Client: The target is the archaeal 50S ribosomal protein L35ae, or possibly one domain of it. Its site spans strands and loops rich in arginine, and the binder is an antibody Fv.

Target sequence: MKGRIQAFRQSRRVSNPRYAVVKPSIEGNYIGRKVVYTTLTGKKIAGKVRKNHGNALLVCFSHGLPGLALGSDVEFMPSSKAK

Starting antibody: VH: QVQLPESGPRLVKPSETLSLTCSVSGESITSRGDFWTWIRQHPGKGLEWIGNIIYSGYTDYSPSLKTRLTISIDTSKNQFYLRLNSATAADTAVYYCAREALLEYDYGDEGDAMDVWGQGTTVTVSS VL: DIVMTQSPLSLPVTPGEPASISCRSSQSLDTSDGYIYLDWYLQKPGQSPQLLIYLATRRFSGVPDRFSGSGSGTYFTLKISRVEAEDVGVYYCMQNLDSPYTFGQGTKVEIK

Computed backbone of the complex, before any changes:
């Protein structure tokens, strides 16, 4: 399942945040879902959906994303939470 | 010290376009990736969220206004805009712009809230 | 749309007394991450709204500790432990879980 990076964000407190606004291709509950950005060289940068934001999601990545990531697709990993 | 003065015509004729500008001073509208928001308040009534925009041009609009509504941003002028087509008397209100910031109170408690508001501008739609 | 309903709509108070305002949402504002998507705003007479509380319980910077927020699910409360004269105005709850963001009707707090 895919989403698209719409913007980067920085909180008012954190000096080096790795937040992005991500629009999922299919509406749904993605809180806590693992999200993966793949660079042009194939490197994978993981993030996690932290909260909702309007019609999109706030995702926090483990590393800063390159500026090229703006407008790029990301992959939402399958949920691992037991049903 | 961030300020968000609203400006534009105070009187709009029915069927014409309501156009407002929010001029952001005290910081760049791109520096933290905040959402820039329009809210209105009808005479003697409560608050209504209109929509928002982020520096990339990504928008979210109230469904009740979406067919008439455009929110746009000019990062070089540090301004964002409201355009509402086909105005009616029901659009008479005080219009506010606001910053929707990502607040982190403690240890990753991320919350979005409108932490800075403009002073508001009254727009009357009347013949 | 998520409908927000406030009670009471008018709240006359005496300075030094506590005050309590409730807000009910038409659906839960909780998520599995534990966030509660409910804010409180105050609009003092002749002024723009100002943020008081976000995430149901978090006081915004500079907001006195006599203001406290609580609640979860569909029922939320803003309390003022000792009302002061500068606390008069209209209090709004707002949800930002889902677009469009929606406000309660407002509760007018005034000195009797």
């Amino acid at each position: 399942m895919k989403g698209r990076i719409q913007a980067f964000r920085q909180s008012r407190r954190v000096s080096n945040p790795r937040y992005a606004v991500v629009k999922p291709s299919i509406e749904g509950n993605y809180i806590g879902r693992k999200v993966v950005y793949t660079t042009l060289t194939g490197k994978k940068i993981a993030g996690k959906v932290r909260k909702n934001h309007g019609n999109a999601l706030l995702v926090c990545f483990s590393h800063g994303l390159p500026g090229l990531a703006l407008g790029s697709d990301v992959e939402f990993m399958p949920s691992s939470k037991a049903k | 010290q961030v300020q968000l003065p609203e400006s534009g015509p105070r009187l709009v004729k029915p069927s014409e376009t309501l156009s407002l500008t929010c001029s952001v001073s005290g910081e760049s509208i791109t520096s933290r990736g905040d959402f820039w928001t329009w809210i209105r308040q009808h005479p003697g009534k409560g608050l209504e969220w209109i929509g928002n925009i982020i520096y990339s041009g990504y928008t979210d609009y109230s469904p009740s206004l979406k067919t008439r509504l455009t929110i746009s941003i000019d990062t070089s002028k540090n301004q964002f805009y409201l355009r509402l087509n086909s105005a009616t008397a029901a659009d008479t209100a005080v219009y506010y712009c606001a910053r929707e910031a990502l607040l982190e109170y403690d240890y990753g408690d991320e919350g979005d809230a409108m932490d800075v508001w403009g002073q508001g501008t009254t727009v009357t739609v009347s013949s | 749309d998520i409908v927000m309903t406030q009670s009471p709509l008018s709240l006359p108070v005496t300075p030094g007394e506590p005050a309590s305002i409730s807000c009910r949402s038409s659906q839960s504002l909780d998520t599995s991450d534990g966030y509660i998507y409910l804010d409180w705003y105050l609009q003092k007479p002749g002024q723009s709204p100002q943020l008081l509380i976000y995430l149901a319980t978090r006081r915004f910077s500079g907001v006195p500790d006599r203001f406290s927020g609580s609640g979860s699910g569909t029922y939320f409360t803003l309390k003022i432990s000792r009302v002061e004269a500068e606390d008069v105005g209209v209090y709004y709850c707002m949800q930002n879980l889902d677009s469009p963001y929606t406000f309660g009707q407002g509760t007018k707090v005034e000195i009797k």

How should I read the trials?

Consultant: All structures and binding outcomes here come from computation, with none measured. Each trial alters the current lead, the best design so far. Numbering is sequential along each chain. Antibody residues are marked heavy-chain or light-chain, and unmarked ones belong to the target.

Client: What does heavy-chain G108Y do? The glycine's backbone hydrogen-bonds to target R50.

Consultant: It comes out ahead in the prediction and becomes the current lead. The tyrosine has no lasting target contact, and heavy-chain D60 stops resting against N55, so the contacts don't explain the gain.

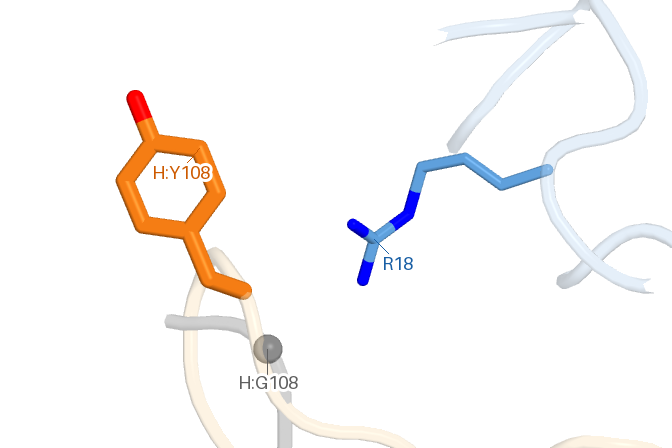
Heavy-chain G108Y near target R18, with the old binder overlaid on the new pose, the old side chain gray, the new one orange and target residues blue. The close-ups each come from a single predicted structure, whose polar contacts are dashed; only those that persist from model to model count as bonds in the text.

Client: And heavy-chain I54L + light-chain T31I? The isoleucine lies against target A7, while the threonine has no regular partner.

Consultant: Predicted affinity falls, so the pair is dropped. The leucine reaches both A7 and V21, and the new light-chain isoleucine grazes target I31 and R50. These added contacts don't account for the loss, and neither change can be blamed alone.

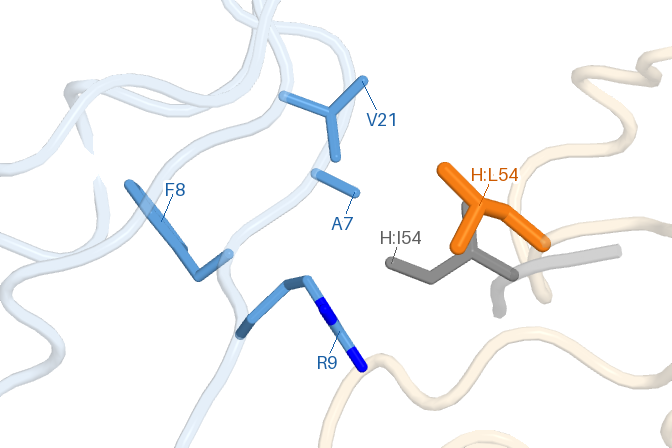
Heavy-chain I54L beside target A7, F8, R9 and V21.

Client: Heavy-chain D112 forms salt bridges with target R9 and K51. What about D112Y there?

Consultant: That variant is predicted to bind more weakly. The tyrosine lies against R9, Y19, R50, K51 and L58 and hydrogen-bonds to R50, but the salt bridges are gone. In so positive a patch, a negative charge probably matters more than broad contact.

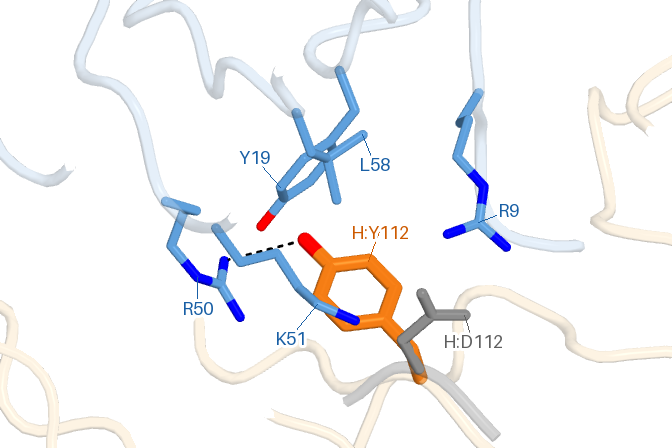
Heavy-chain D112Y among target R9, Y19, R50, K51 and L58.

Client: How does light-chain Y35F fare, where the tyrosine just brushes target R50?

Consultant: Predicted binding is about the same, and the tyrosine stays. Phenylalanine settles against R50, which suggests that the hydroxyl adds little here.

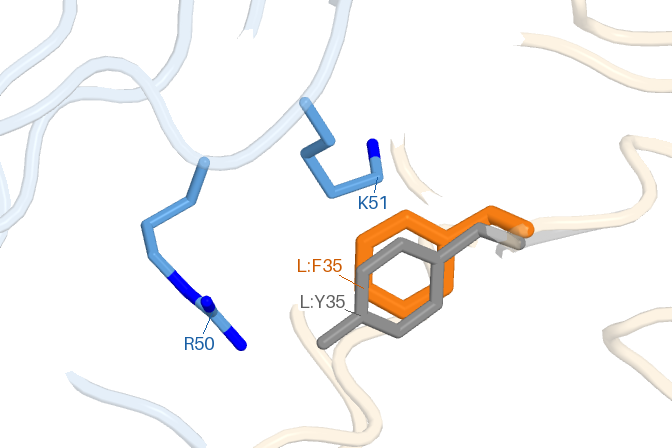
Light-chain Y35F by target R50 and K51, with the old binder overlaid on the new pose.

Client: What about heavy-chain L102I + light-chain L55I? The first leucine contacts target R9, S11 and Y19, and the second has no consistent contact.

Consultant: Predicted affinity hardly moves, so neither is kept. The heavy-chain isoleucine holds the same partners, and the light-chain one still has none. Heavy-chain R32 gains a hydrogen bond to the V14 backbone, and light-chain Y101 leans on H53. Swapping these similar hydrophobic side chains appears to be tolerated.

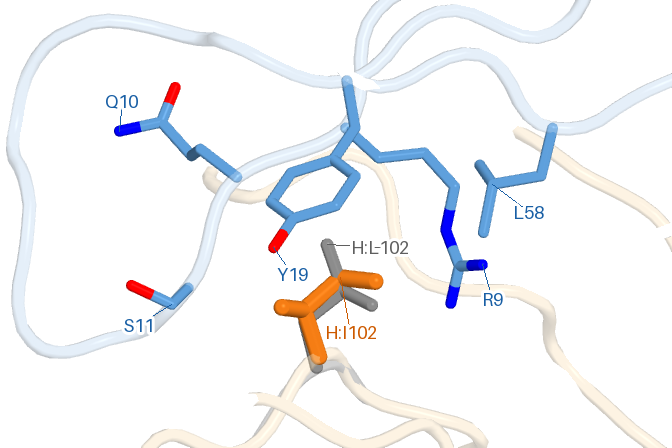
Heavy-chain L102I with target R9, S11 and Y19.

Client: Heavy-chain F35 sits against target R9, V21 and H53, while heavy-chain D60 skims G54. What happens with heavy-chain F35S + D60W?

Consultant: The pair comes out behind in the prediction. The tryptophan covers H53 and G54, but the serine only grazes R9 and H53. Other contacts shift too, with heavy-chain I54 moving from A7 to V21. Losing the phenyl ring may leave a gap, though the tryptophan could also contribute.

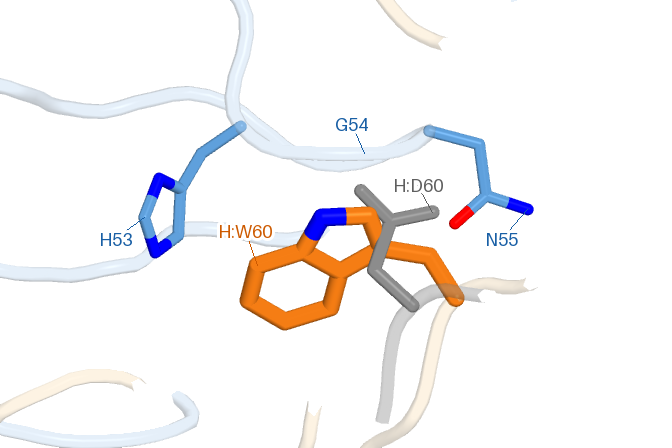
Heavy-chain D60W near target H53, G54 and N55.

Client: And heavy-chain R32Y? The arginine pairs backbone to backbone with target Q10, rests on Q10 and R12, and hydrogen-bonds to the S11 backbone.

Consultant: Expected affinity is essentially unchanged, and the current lead stands. Tyrosine keeps the backbone pairing and lies along Q10, S11 and R12, while light-chain Y101 settles on H53. The backbone bond needs no particular side chain, which may explain the tolerance.

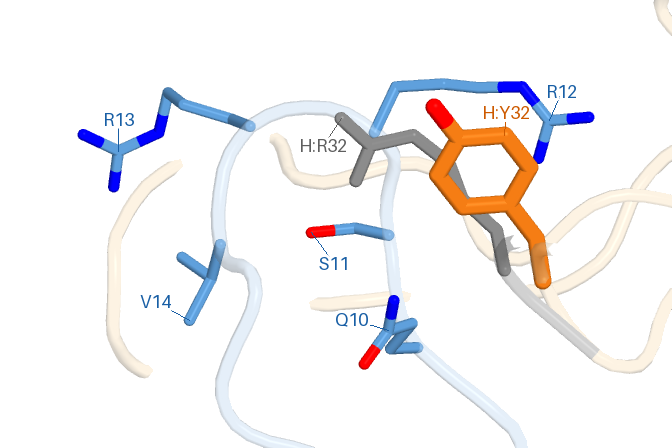
Heavy-chain R32Y alongside target Q10, S11 and R12.

Client: What does heavy-chain F35E do, replacing the ring that meets target R9, V21 and H53?

Consultant: Predicted binding is far weaker, and no reliable pose emerges. Although R9 is positive, the carboxylate would probably be partly buried near V21, paying to shed water without supplying the ring's packing. Both variants that remove this ring fall behind.

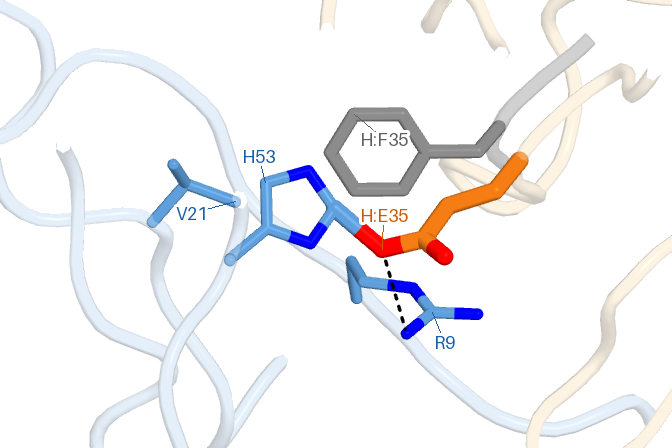
Heavy-chain F35E with target R9, V21 and H53.

Client: Light-chain Y101 makes only glancing contact with target H53. How about Y101S there?

Consultant: The change is expected to reduce affinity. Serine has no lasting contact, although heavy-chain Y58 and D60 now meet H53, and heavy-chain E100 forms a salt bridge with K51. The tyrosine's bulk may support the surrounding loops more than its light contact suggests.

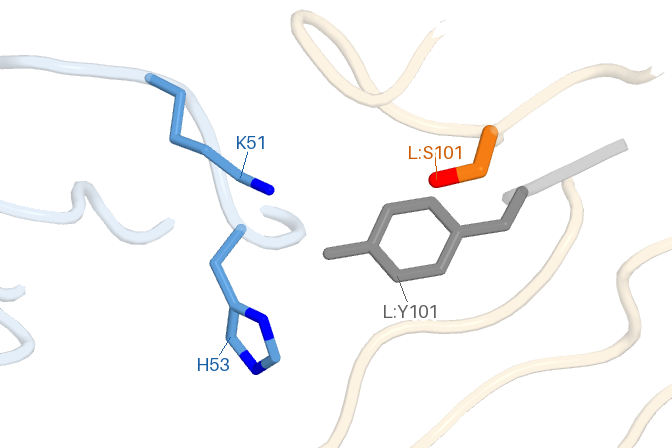
Light-chain Y101S near target K51 and H53.

Client: What of heavy-chain D34S + light-chain D98P? The first aspartate brushes target R9, and the second has no stable partner on the target.

Consultant: Predicted affinity falls. The serine still brushes R9, and the proline finds no partner. Salt bridges appear elsewhere, to K48 and K51, but heavy-chain R32 loses its packing with Q10, as does heavy-chain Y58 with Q6. Either change might be reshaping a loop.

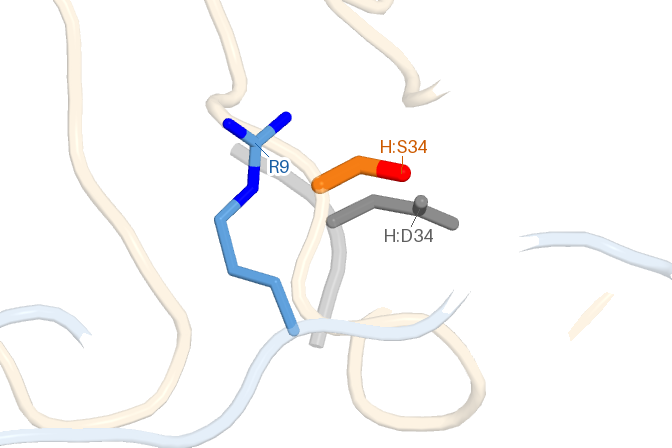
Heavy-chain D34S beside target R9.

Client: And heavy-chain D34T alone, at that same light contact with target R9?

Consultant: It comes out far behind in the prediction, with no trustworthy pose. So faint a contact doesn't explain that. Since both variants lacking this aspartate do worse, its charge or its influence on loop shape may matter.

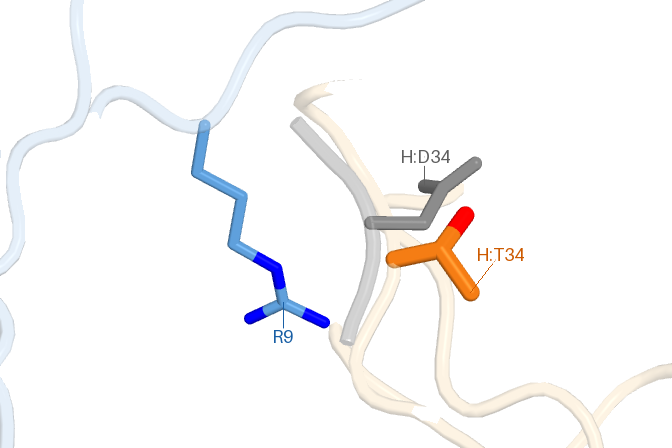
Heavy-chain D34T beside target R9.

Client: How does heavy-chain I54F + G111E fare? The isoleucine rests on target A7, and the glycine makes no regular contact.

Consultant: The pair is predicted to bind much more weakly, and its placement is too uncertain to read contacts from. The ring might crowd the strand around A7, or glutamate might strain a loop that needs glycine. This trial can't separate the two.

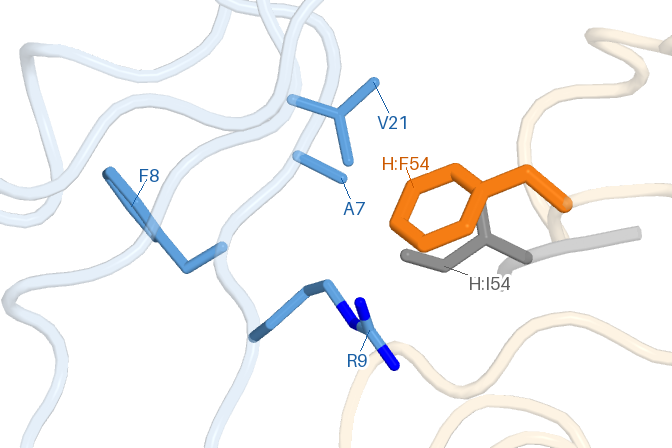
Heavy-chain I54F with target A7, F8, R9 and V21.

Client: What about heavy-chain R32H + Y58P? The arginine engages target Q10, S11 and R12, and the tyrosine lies against Q6 and A56.

Consultant: Predicted affinity rises, and both changes join heavy-chain G108Y in the current lead. Histidine keeps the Q10 backbone pairing and the packing with Q10 and R12, but loses the bond to S11. Proline retains only Q6, and light-chain N96 gains a hydrogen bond to K51. Less positive charge near R12 could help, yet tyrosine also removes that charge without a gain. Proline might instead stiffen its loop, so neither change gets sole credit.

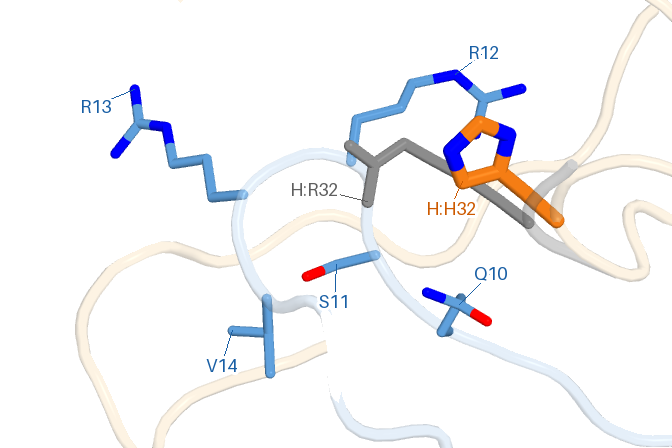
Heavy-chain R32H alongside target Q10, S11 and R12.

Client: Heavy-chain G33 hydrogen-bonds to target R9 through its backbone, and heavy-chain D112 forms a salt bridge with it. What does heavy-chain G33D + D112E do?

Consultant: It is expected to reduce affinity sharply, and no dependable pose is found. Both new side chains are acidic, so charge matching alone seems insufficient. The fit around R9 may leave no room for a side chain in place of glycine, or for a longer acid.

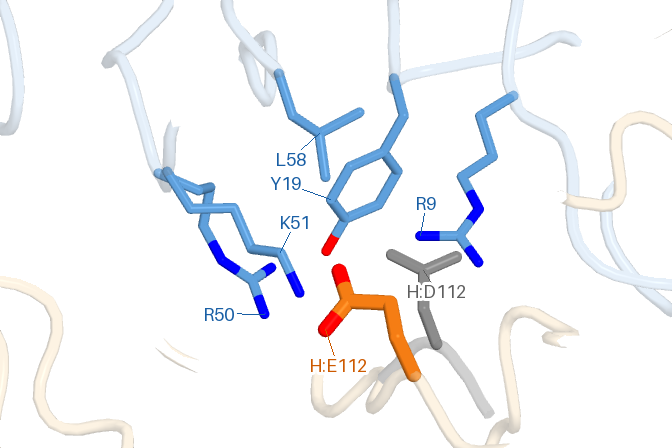
Heavy-chain D112E among target R9, Y19, R50 and K51.

Client: And heavy-chain H32N + R99Y? The histidine contacts target Q10 and R12, and the arginine sits against R12 despite their like charges.

Consultant: Predicted binding is much weaker. Asparagine preserves the histidine's contacts and tyrosine still meets R12, while heavy-chain I54 loses A7. Those modest differences don't readily explain so large a drop.

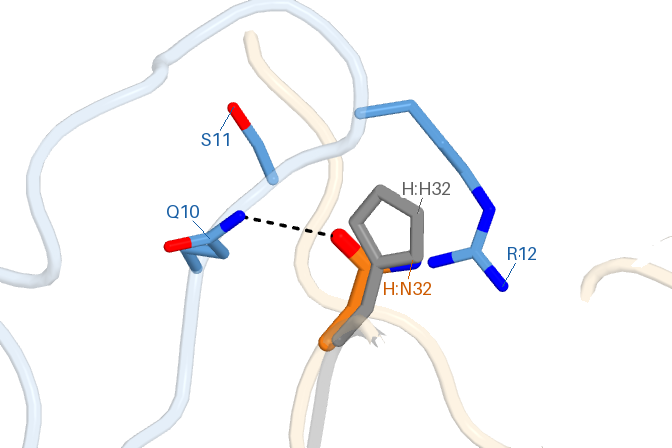
Heavy-chain H32N by target Q10, S11 and R12.

Client: What happens with heavy-chain R99Y + A101D? That arginine lies against target R12, and the alanine skims R9 and R12.

Consultant: Predicted affinity falls steeply. Both new residues contact R12, and the aspartate even forms a salt bridge with it. Heavy-chain R99Y is common to this trial and the previous one, so the arginine may support the antibody's loop structure, though neither trial isolates it.

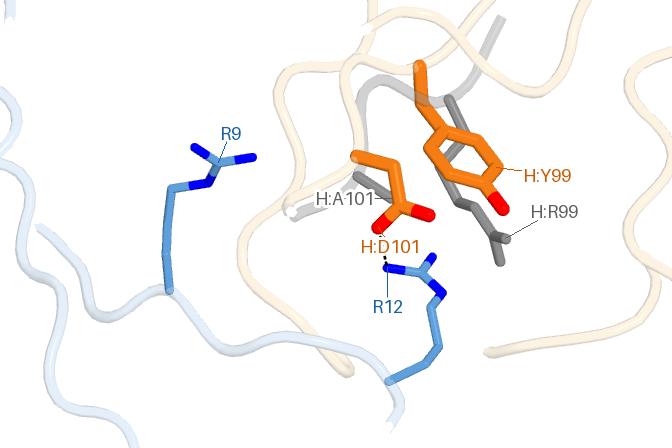
Heavy-chain R99Y + A101D near target R9 and R12.

Client: Light-chain N96 hydrogen-bonds to target K51 through both backbone and side chain. How about N96H there?

Consultant: It is predicted to bind far more tightly and becomes the current lead. Histidine keeps only the backbone bond to K51. Heavy-chain Y108 now rests on R18, while heavy-chain E110 loses a backbone bond to R50. The local contacts don't explain the gain, but the ring may help reposition the neighbouring heavy-chain loop.

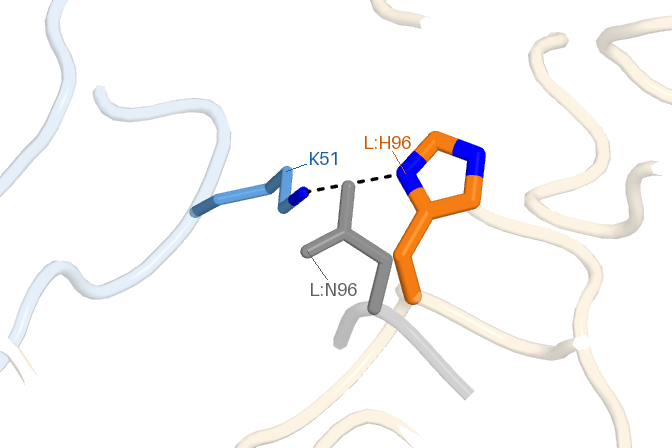
Light-chain N96H beside target K51.

Client: And heavy-chain E110D? The glutamate forms a salt bridge with target R18, and both touches and hydrogen-bonds to Y19.

Consultant: The two come out about level in the prediction, so glutamate stays. The shorter aspartate keeps the Y19 contacts but loses the bridge to R18, suggesting that this bridge contributes little.

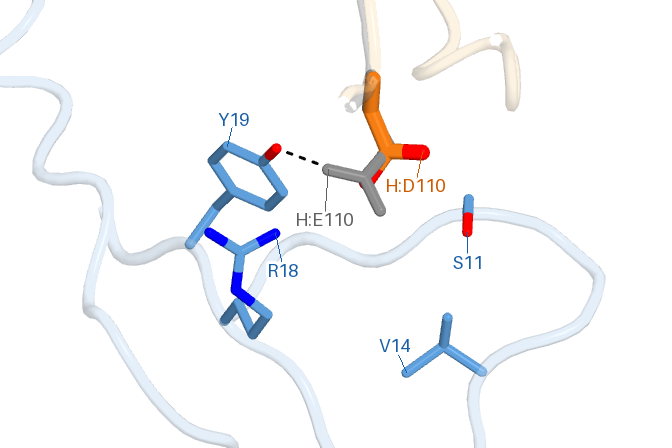
Heavy-chain E110D with target R18 and Y19.

Client: Which design is best overall?

Consultant: The one carrying heavy-chain R32H + Y58P + G108Y and light-chain N96H. Its predicted binding is far stronger than the starting antibody's, and its interface is modelled with confidence.

Final sequence: VH: QVQLPESGPRLVKPSETLSLTCSVSGESITSHGDFWTWIRQHPGKGLEWIGNIIYSGPTDYSPSLKTRLTISIDTSKNQFYLRLNSATAADTAVYYCAREALLEYDYYDEGDAMDVWGQGTTVTVSS VL: DIVMTQSPLSLPVTPGEPASISCRSSQSLDTSDGYIYLDWYLQKPGQSPQLLIYLATRRFSGVPDRFSGSGSGTYFTLKISRVEAEDVGVYYCMQHLDSPYTFGQGTKVEIK

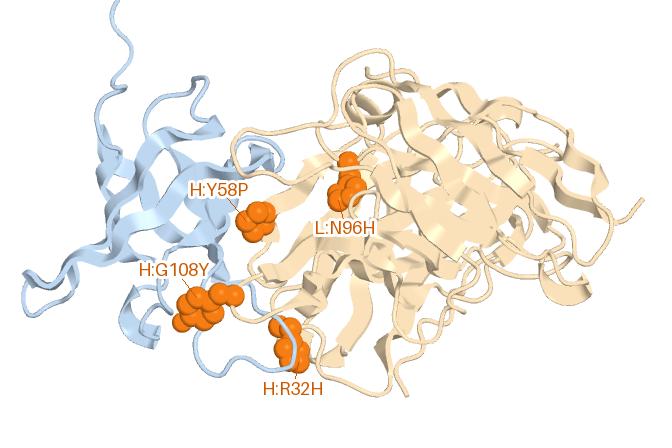
The whole final complex, with the target pale blue, the binder pale orange and side chains that differ from the start as orange spheres.

Client: What does this target want from a binder?

Consultant: The predictions favor well-placed acids facing its arginines. In the final design, heavy-chain D112 pairs with R9, heavy-chain E27 and D34 with R12, heavy-chain E104 with R13, and light-chain D33 with R50. Either acid serves at heavy-chain 110, beside Y19.

They also favor close packing: an aromatic ring at heavy-chain 35 against R9, V21 and H53, isoleucine at heavy-chain 54 against A7, leucine or isoleucine at heavy-chain 102 against Y19, and tyrosine or phenylalanine at light-chain 35 against R50. Backbone hydrogen bonds tie heavy-chain H32 to Q10, heavy-chain G33 and E100 to R9, and light-chain H96 to K51. Histidine at light-chain 96 and tyrosine at heavy-chain 108 are each expected to enhance affinity, whereas heavy-chain H32 and P58 are supported only as a pair.

The predictions argue against replacing heavy-chain D34, F35 or D112, or shrinking light-chain Y101 to serine. Paired changes also suggest caution at heavy-chain G33, I54, R99 and G111. Avoid adding an acid merely because the target is positive, or bulk merely to gain contacts, since charge and shape seem to help only where they fit.